Student: The target is the N-terminal domain of a Nocardia resolvase: MTFLALGYLRRDVSRRHQHWDESQIRWLAGRLGYNLCKTVALSNRTCDPIQQLIDAVVRLDAEAVVVPSLDHFADRVIPADLLAITDVVTVTPEHTYARWVGDELTELNGT

The starting design is a 69-residue minibinder: NSEELKEKVIAYAREVVEFKKEGGGDKEKIEKLIEELENFLESVPKSEIPIRREIKRLIRFLIFMLRAQ

A model of the two together, with the target as the first chain:
């Protein structure tokens, strides 16, 4: 069974550290047991970047989106529409954001 | 229906927690639980996105425990 992930970053946030951010995304995805399909690198010129990301998640059936940090989301908030269909994993700090079904599942996530 | 599926996911999650407490435990039992969860996932409608995601997380965690041995 394969657990697909997408990387996501904004080029205007990563700037000159984009290559490092892409490397960290690939490293963390692999360490957590995901197969990284690709990293979606968008700019501030992108019309509706979250919808593009959602479409990619649906098309690839990605289990997670791995980002360098919450700075890559507007106001440092993960869009509810994105979190409804996939998990979001940050590299810095290392954290998994997910919608959980029950309190018992939170115990597994907290390890 | 979604409520029945949620209860079944929670029951499986309790089994996974028990294996974690045992430090990974019996490889055969972990492999059997993975198979059960894969069969369960196949029975869940694709529209039940949160339920399906929870099942997949349990499977991924069990595979991690199996490889750690």

How does it sit on the target?

Tutor: It binds in the model through helices 1 and 3. Helix 1 lies along the target's V101, E104, L105 and L108. On helix 3, R53 and R57 form salt bridges with the target's D87, E54 meets W100 and V101, and K56 pairs with E63. Further along, I59, R60 and I63 gather around the target's F3. All structures and binding effects here are computed, and none has been tested by experiment.

Student: What's the predicted binding outcome of E54->D?

Tutor: An improvement, so the edit is carried forward. In helix 3, D54 keeps the hydrogen bond to the backbone of the target's V101 and the packing against W100 and V101, giving up only L105. The shorter acid may hold that backbone bond with less flexibility.

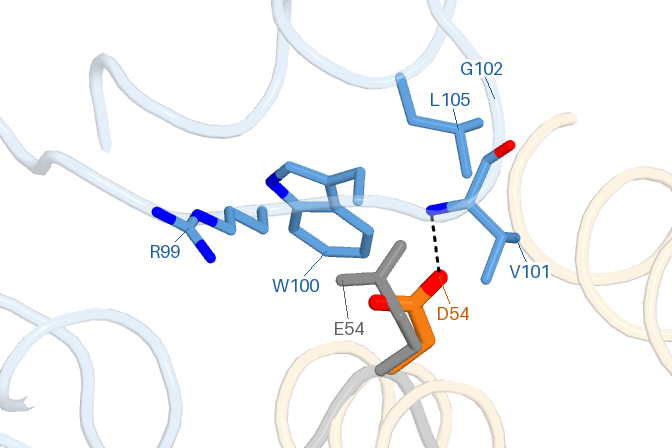
E54->D near the target's W100, V101 and L105, with the old side chain gray, the new one orange and target residues blue. Throughout, dashed lines are the polar contacts of just the one model drawn; some don't hold up in repeat predictions, and the text doesn't count them.

Student: What happens to binding if we go with P50->N?

Tutor: It is predicted to get weaker than in the best design so far, so P50 stays. This helix 3 proline only grazes the target's V101, and asparagine makes no lasting contact. So small a contact explains little, though proline's rigidity may help shape the start of the helix.

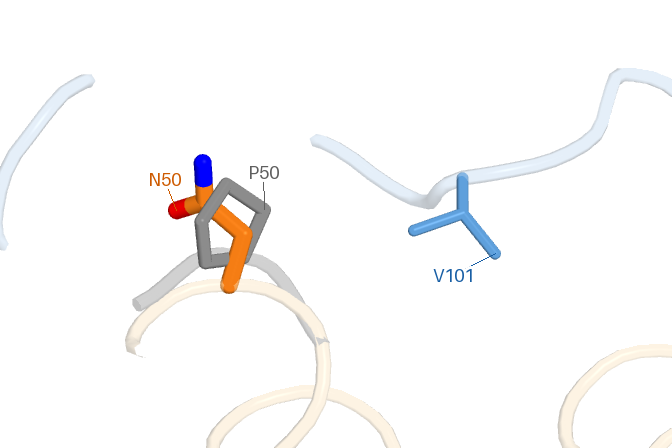
P50->N beside the target's V101.

Student: Is the R53->K variant predicted to strengthen or weaken binding?

Tutor: To weaken it. R53 bonds to the backbone of the target's A84 and T86, packs against T86 and pairs with D87. Lysine trades all that for a backbone bond to I85, and the binder's F64 also loses the target's R31. Arginine's broad head probably bridges partners that a lone amine cannot.

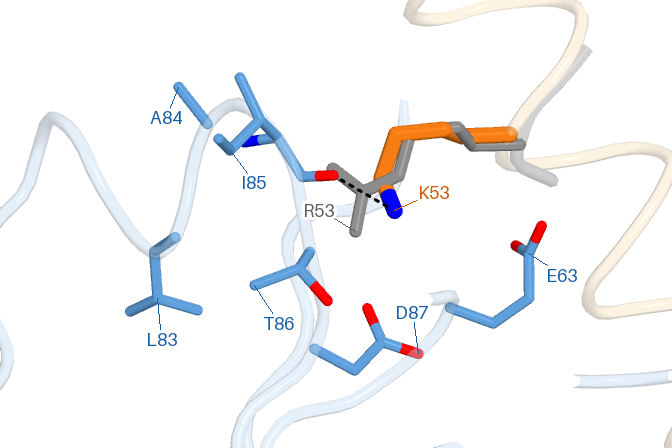
R53->K with the target's A84, I85, T86 and D87.

Student: Any binding penalty from K56->H + I63->L?

Tutor: None; the model predicts a bonus, and both helix 3 edits are kept. H56 replaces a salt bridge to the target's E63 with a hydrogen bond and packs against M1 and E63. L63 rests on the target's F3, as isoleucine did. A ring that both bonds and packs plausibly suits this spot, but the mutant cannot tell us which edit helps.

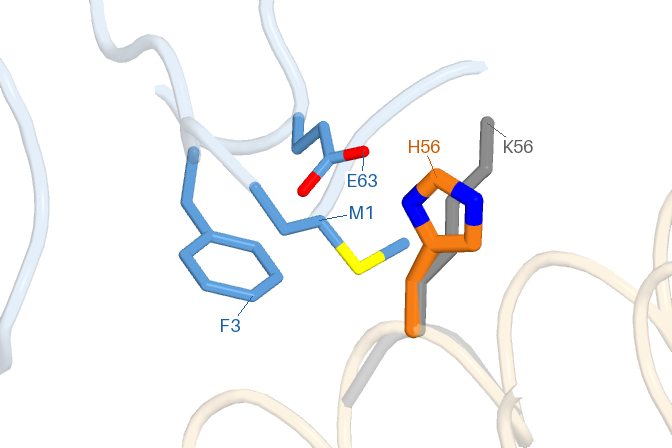
K56->H with the target's M1, F3 and E63.

Student: Up, down, or flat: binding after R57->Y?

Tutor: Far down in the prediction. At the middle of helix 3, R57 pairs with the target's D87, bonds to the R99 backbone and lies against A98 and W100. The mutant has no reliable bound structure, so its contacts can't be read. A stiff, uncharged ring presumably cannot fill that role.

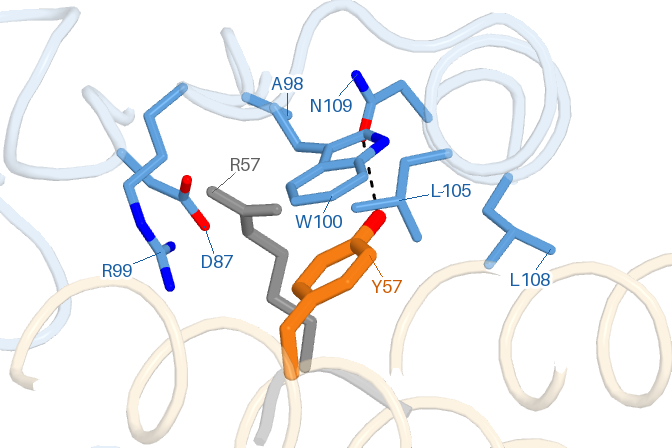
R57->Y with the target's D87, A98, R99 and W100.

Student: Assume K20->T were introduced. Is binding predicted to drop?

Tutor: Yes, sharply. K20, in helix 1, just brushes the target's E107 and G110. Threonine has no stable contact, and the binder's R57 loses its touch on A98. These changes hardly account for the size of the drop. Lost attraction to E107, or threonine's poorer fit in a helix, might contribute.

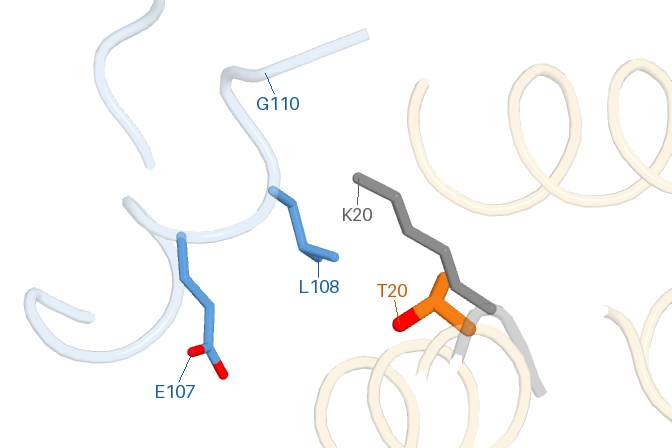
K20->T near the target's E107, L108 and G110.

Student: What's the binding outcome of K21->A?

Tutor: A large predicted reduction. This next lysine in helix 1 makes only glancing contact with the target's E107, and alanine has no steady partner. Again the contacts don't explain the result, although both mutants remove positive charge near an acidic stretch of the target.

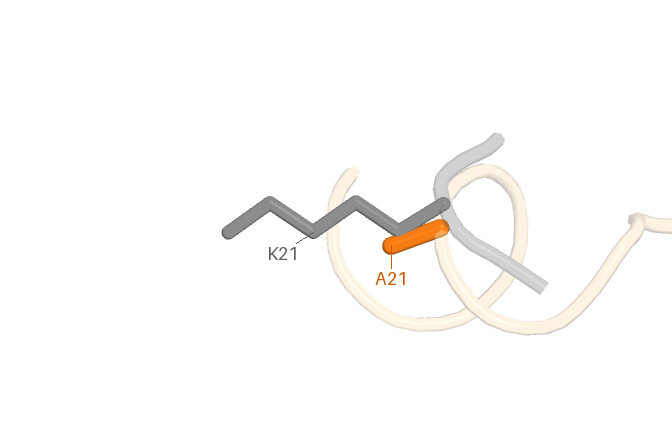
K21->A, with the old binder laid onto the new pose and no target residue close enough to draw.

Student: What happens if we go with R60->Y + F61->G?

Tutor: Predicted binding gets much weaker, and the model finds no convincing placement. In helix 3, R60 had packed against the target's F3 and Y34 while hydrogen bonding to Y34 and the L32 backbone. F61 has no steady contact in the best design so far, but glycine can loosen a helix. Either edit, or both, could be responsible.

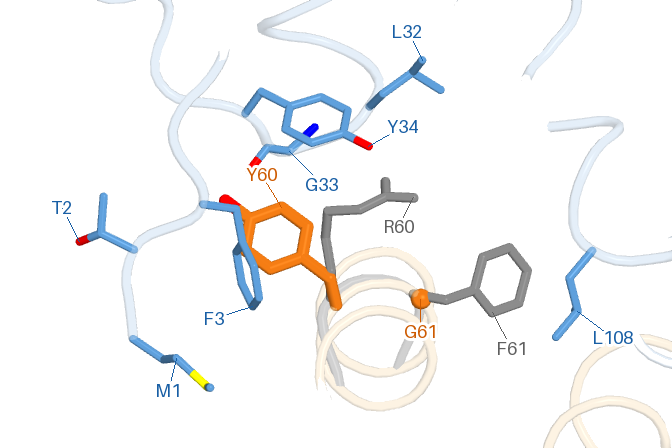
R60->Y + F61->G laid onto the earlier design's pose, with the target's F3, L32, Y34 and L108.

Student: Is the L58->F variant predicted to strengthen or weaken binding?

Tutor: To weaken it. Phenylalanine at this helix 3 position keeps leucine's contact with the target's W100 and adds L105. However, the neighboring R57 stops packing against the target's D87 and A98. The larger ring may gain its contact by disturbing a more valuable one.

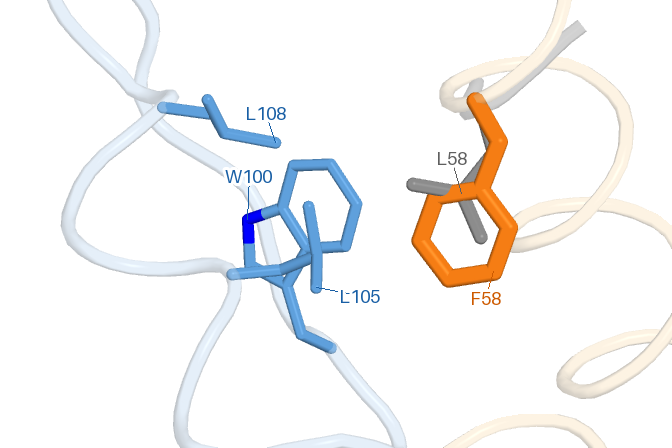
L58->F with the target's W100, L105 and L108.

Student: Any binding penalty from R57->K?

Tutor: Yes, a large predicted penalty. Lysine keeps the target's D87 salt bridge, the R99 backbone bond and the W100 packing, but loses A98. The binder's R53 also loses its hold on T86 and D87, while K6 gains a backbone bond to V101. Charge alone seems insufficient; arginine's shape may help both helix 3 residues share D87.

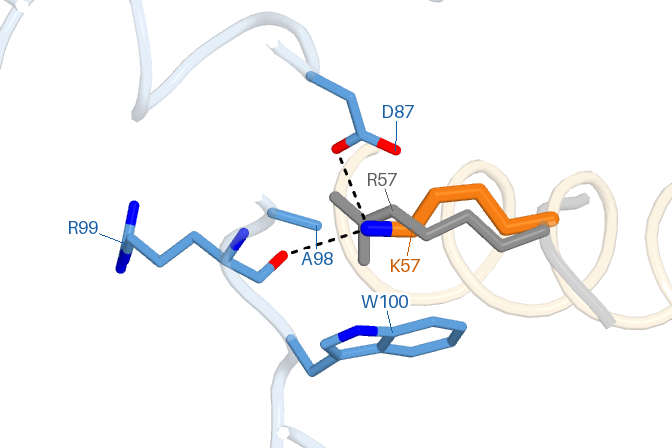
R57->K with the target's D87, A98, R99 and W100.

Student: Up, down, or flat: binding after R14->F + L63->I?

Tutor: Well down, according to the model. In helix 1, F14 merely lies against the target's E104, where arginine formed a salt bridge. Position 63 returns to its original isoleucine and still packs on the target's F3. The lost charge pair is a plausible cause, but the two edits aren't separated.

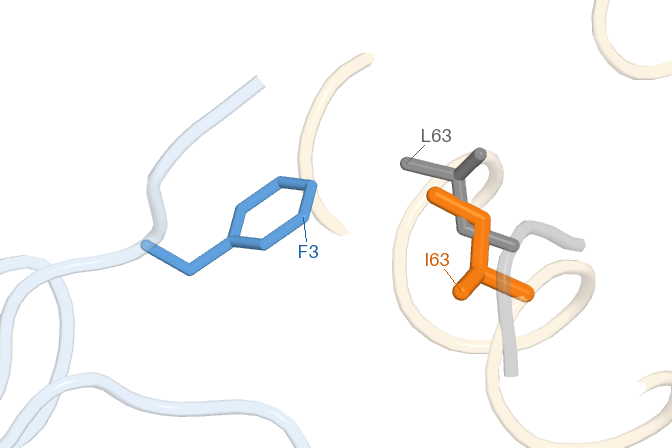
L63->I beside the target's F3.

Student: Assume F64->V were introduced. Is binding predicted to drop?

Tutor: No, it's predicted to rise, and V64 joins the best design so far. Both side chains, late in helix 3, pack against the target's L32. With valine, the binder's F61 gains contact with W100, while R57 loses A98. Less bulk may let the helix settle better, and that A98 contact appears dispensable.

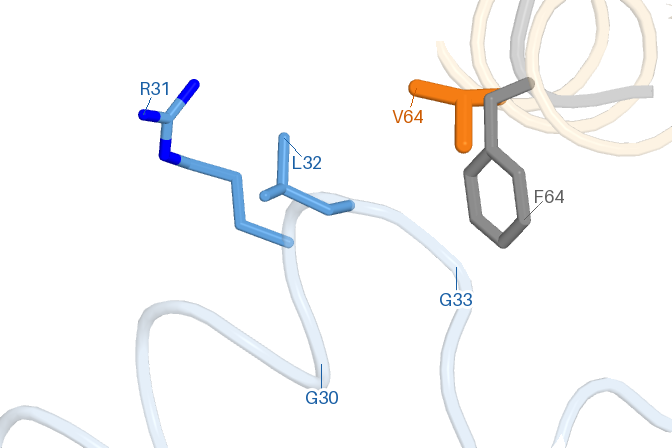
F64->V with the target's G30, R31, L32 and G33.

Student: What's the binding outcome of R60->I?

Tutor: A large predicted reduction. Isoleucine still packs against the target's F3 and Y34, but loses G33 and cannot make the hydrogen bonds to L32 and Y34. The binder's H56 shifts from M1 to F3, and R53 loses A84 and I85. This site apparently needs arginine's polar tip as well as its greasy stem.

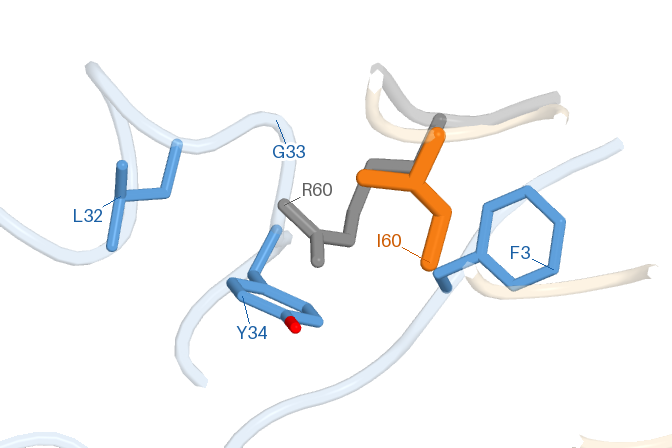
R60->I with the target's F3, L32, G33 and Y34.

Student: What happens to binding if we go with R14->N + R60->I?

Tutor: It is expected to get much weaker, with no dependable bound structure. Neither replacement can reproduce arginine's bonding, to the target's E104 from position 14 or to L32 and Y34 from position 60. Since R60->I alone already carries a large predicted cost, this says little about R14->N.

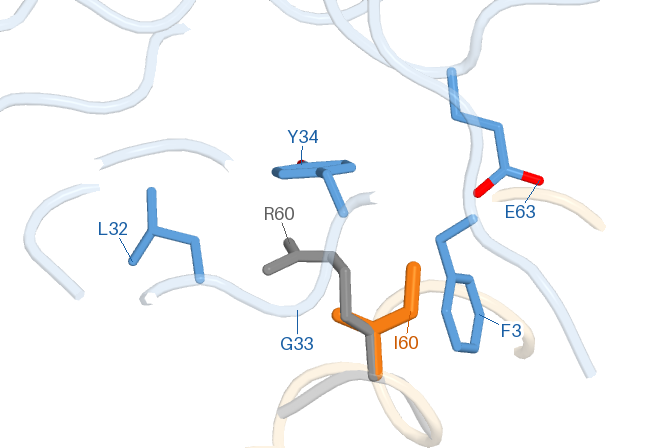
R60->I laid onto the earlier design's pose, with the target's F3, L32, G33 and Y34.

Student: Is the K6->E variant predicted to strengthen or weaken binding?

Tutor: Neither; predicted binding stays about the same, and K6 remains. Glutamate at this helix 1 position packs against the target's V101 as lysine does, though the binder's I10 loses E104. The contact probably uses the side chain's carbon stem, which survives the charge reversal.

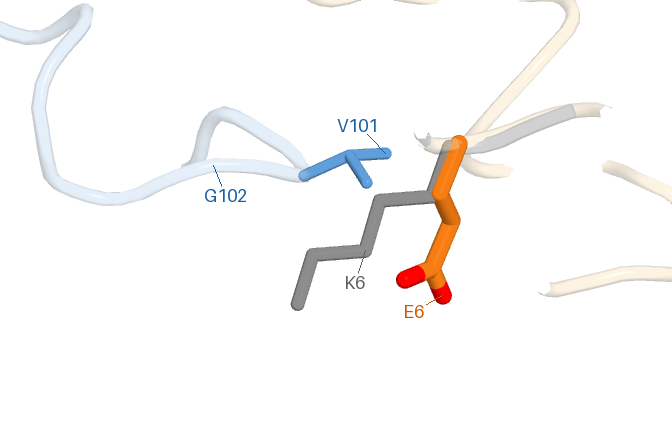
K6->E with the target's V101 and G102.

Student: Any binding penalty from R57->E?

Tutor: Yes, a heavy one in the prediction, and the mutant can't be placed with confidence. Glutamate would face the target's D87 with a like charge and could not donate arginine's hydrogen bond to the R99 backbone. Together with tyrosine and lysine, it suggests that this site needs both arginine's charge and its shape.

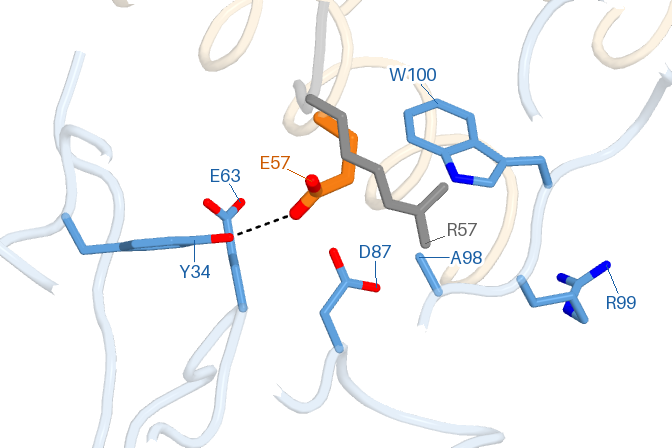
R57->E with the target's D87, R99 and W100.

Student: Up, down, or flat: binding after F61->I?

Tutor: Steeply down, as modeled, with no trustworthy bound arrangement. In the best design so far, F61 packs against the target's W100 and L108. Isoleucine is also hydrophobic, but probably lacks the reach and flat face to span them.

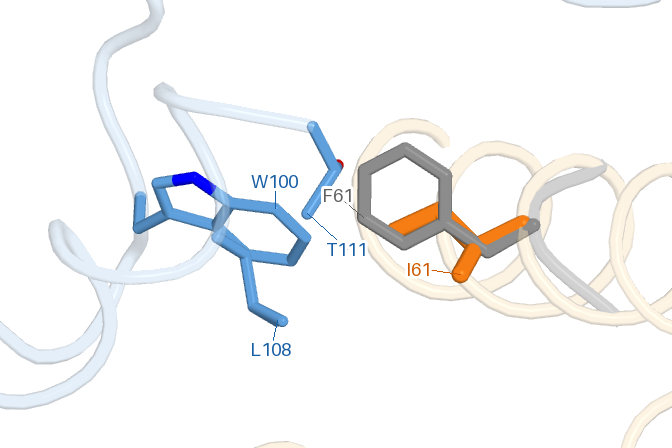
F61->I laid onto the earlier design's pose, with the target's W100, L108 and T111.

Student: Which design comes out best overall?

Tutor: The one carrying E54->D + K56->H + I63->L + F64->V. It has a confidently modeled interface and is predicted to bind far better than the start.

Its sequence is: NSEELKEKVIAYAREVVEFKKEGGGDKEKIEKLIEELENFLESVPKSEIPIRRDIHRLIRFLLVMLRAQ

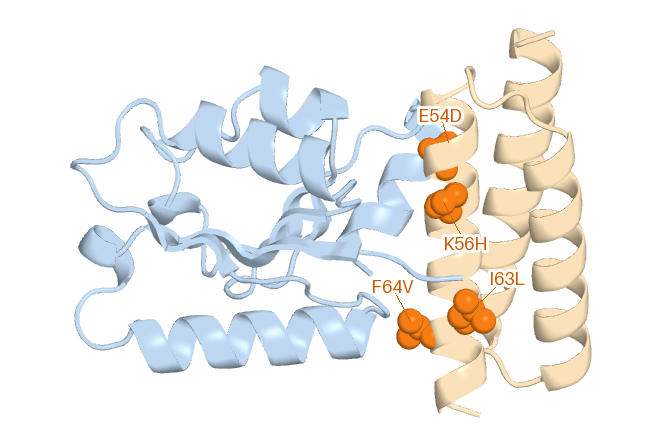
The whole final complex, with the target pale blue, the binder pale orange and side chains that differ from the start as orange spheres.

Student: So what does this target want from a binder?

Tutor: The predictions favor arginines on helix 3: R53 and R57 at the target's D87 and nearby backbone, and R60 at F3, L32 and Y34. Around them, they favor a short acid at 54 for the V101 backbone, phenylalanine at 61 against W100 and L108, and modest hydrophobic side chains at 58 and 64. H56 and L63 are favored as a pair beside the target's M1, F3 and E63.

On helix 1, they favor keeping K20 and K21 and, less certainly, R14 opposite the target's E104, while position 6 accepts either charge. They argue against replacing the helix 3 arginines, even with lysine at 53 or 57, and against adding bulk at 58. They also caution against treating P50, K20 or K21 as free to change just because these residues make so little contact.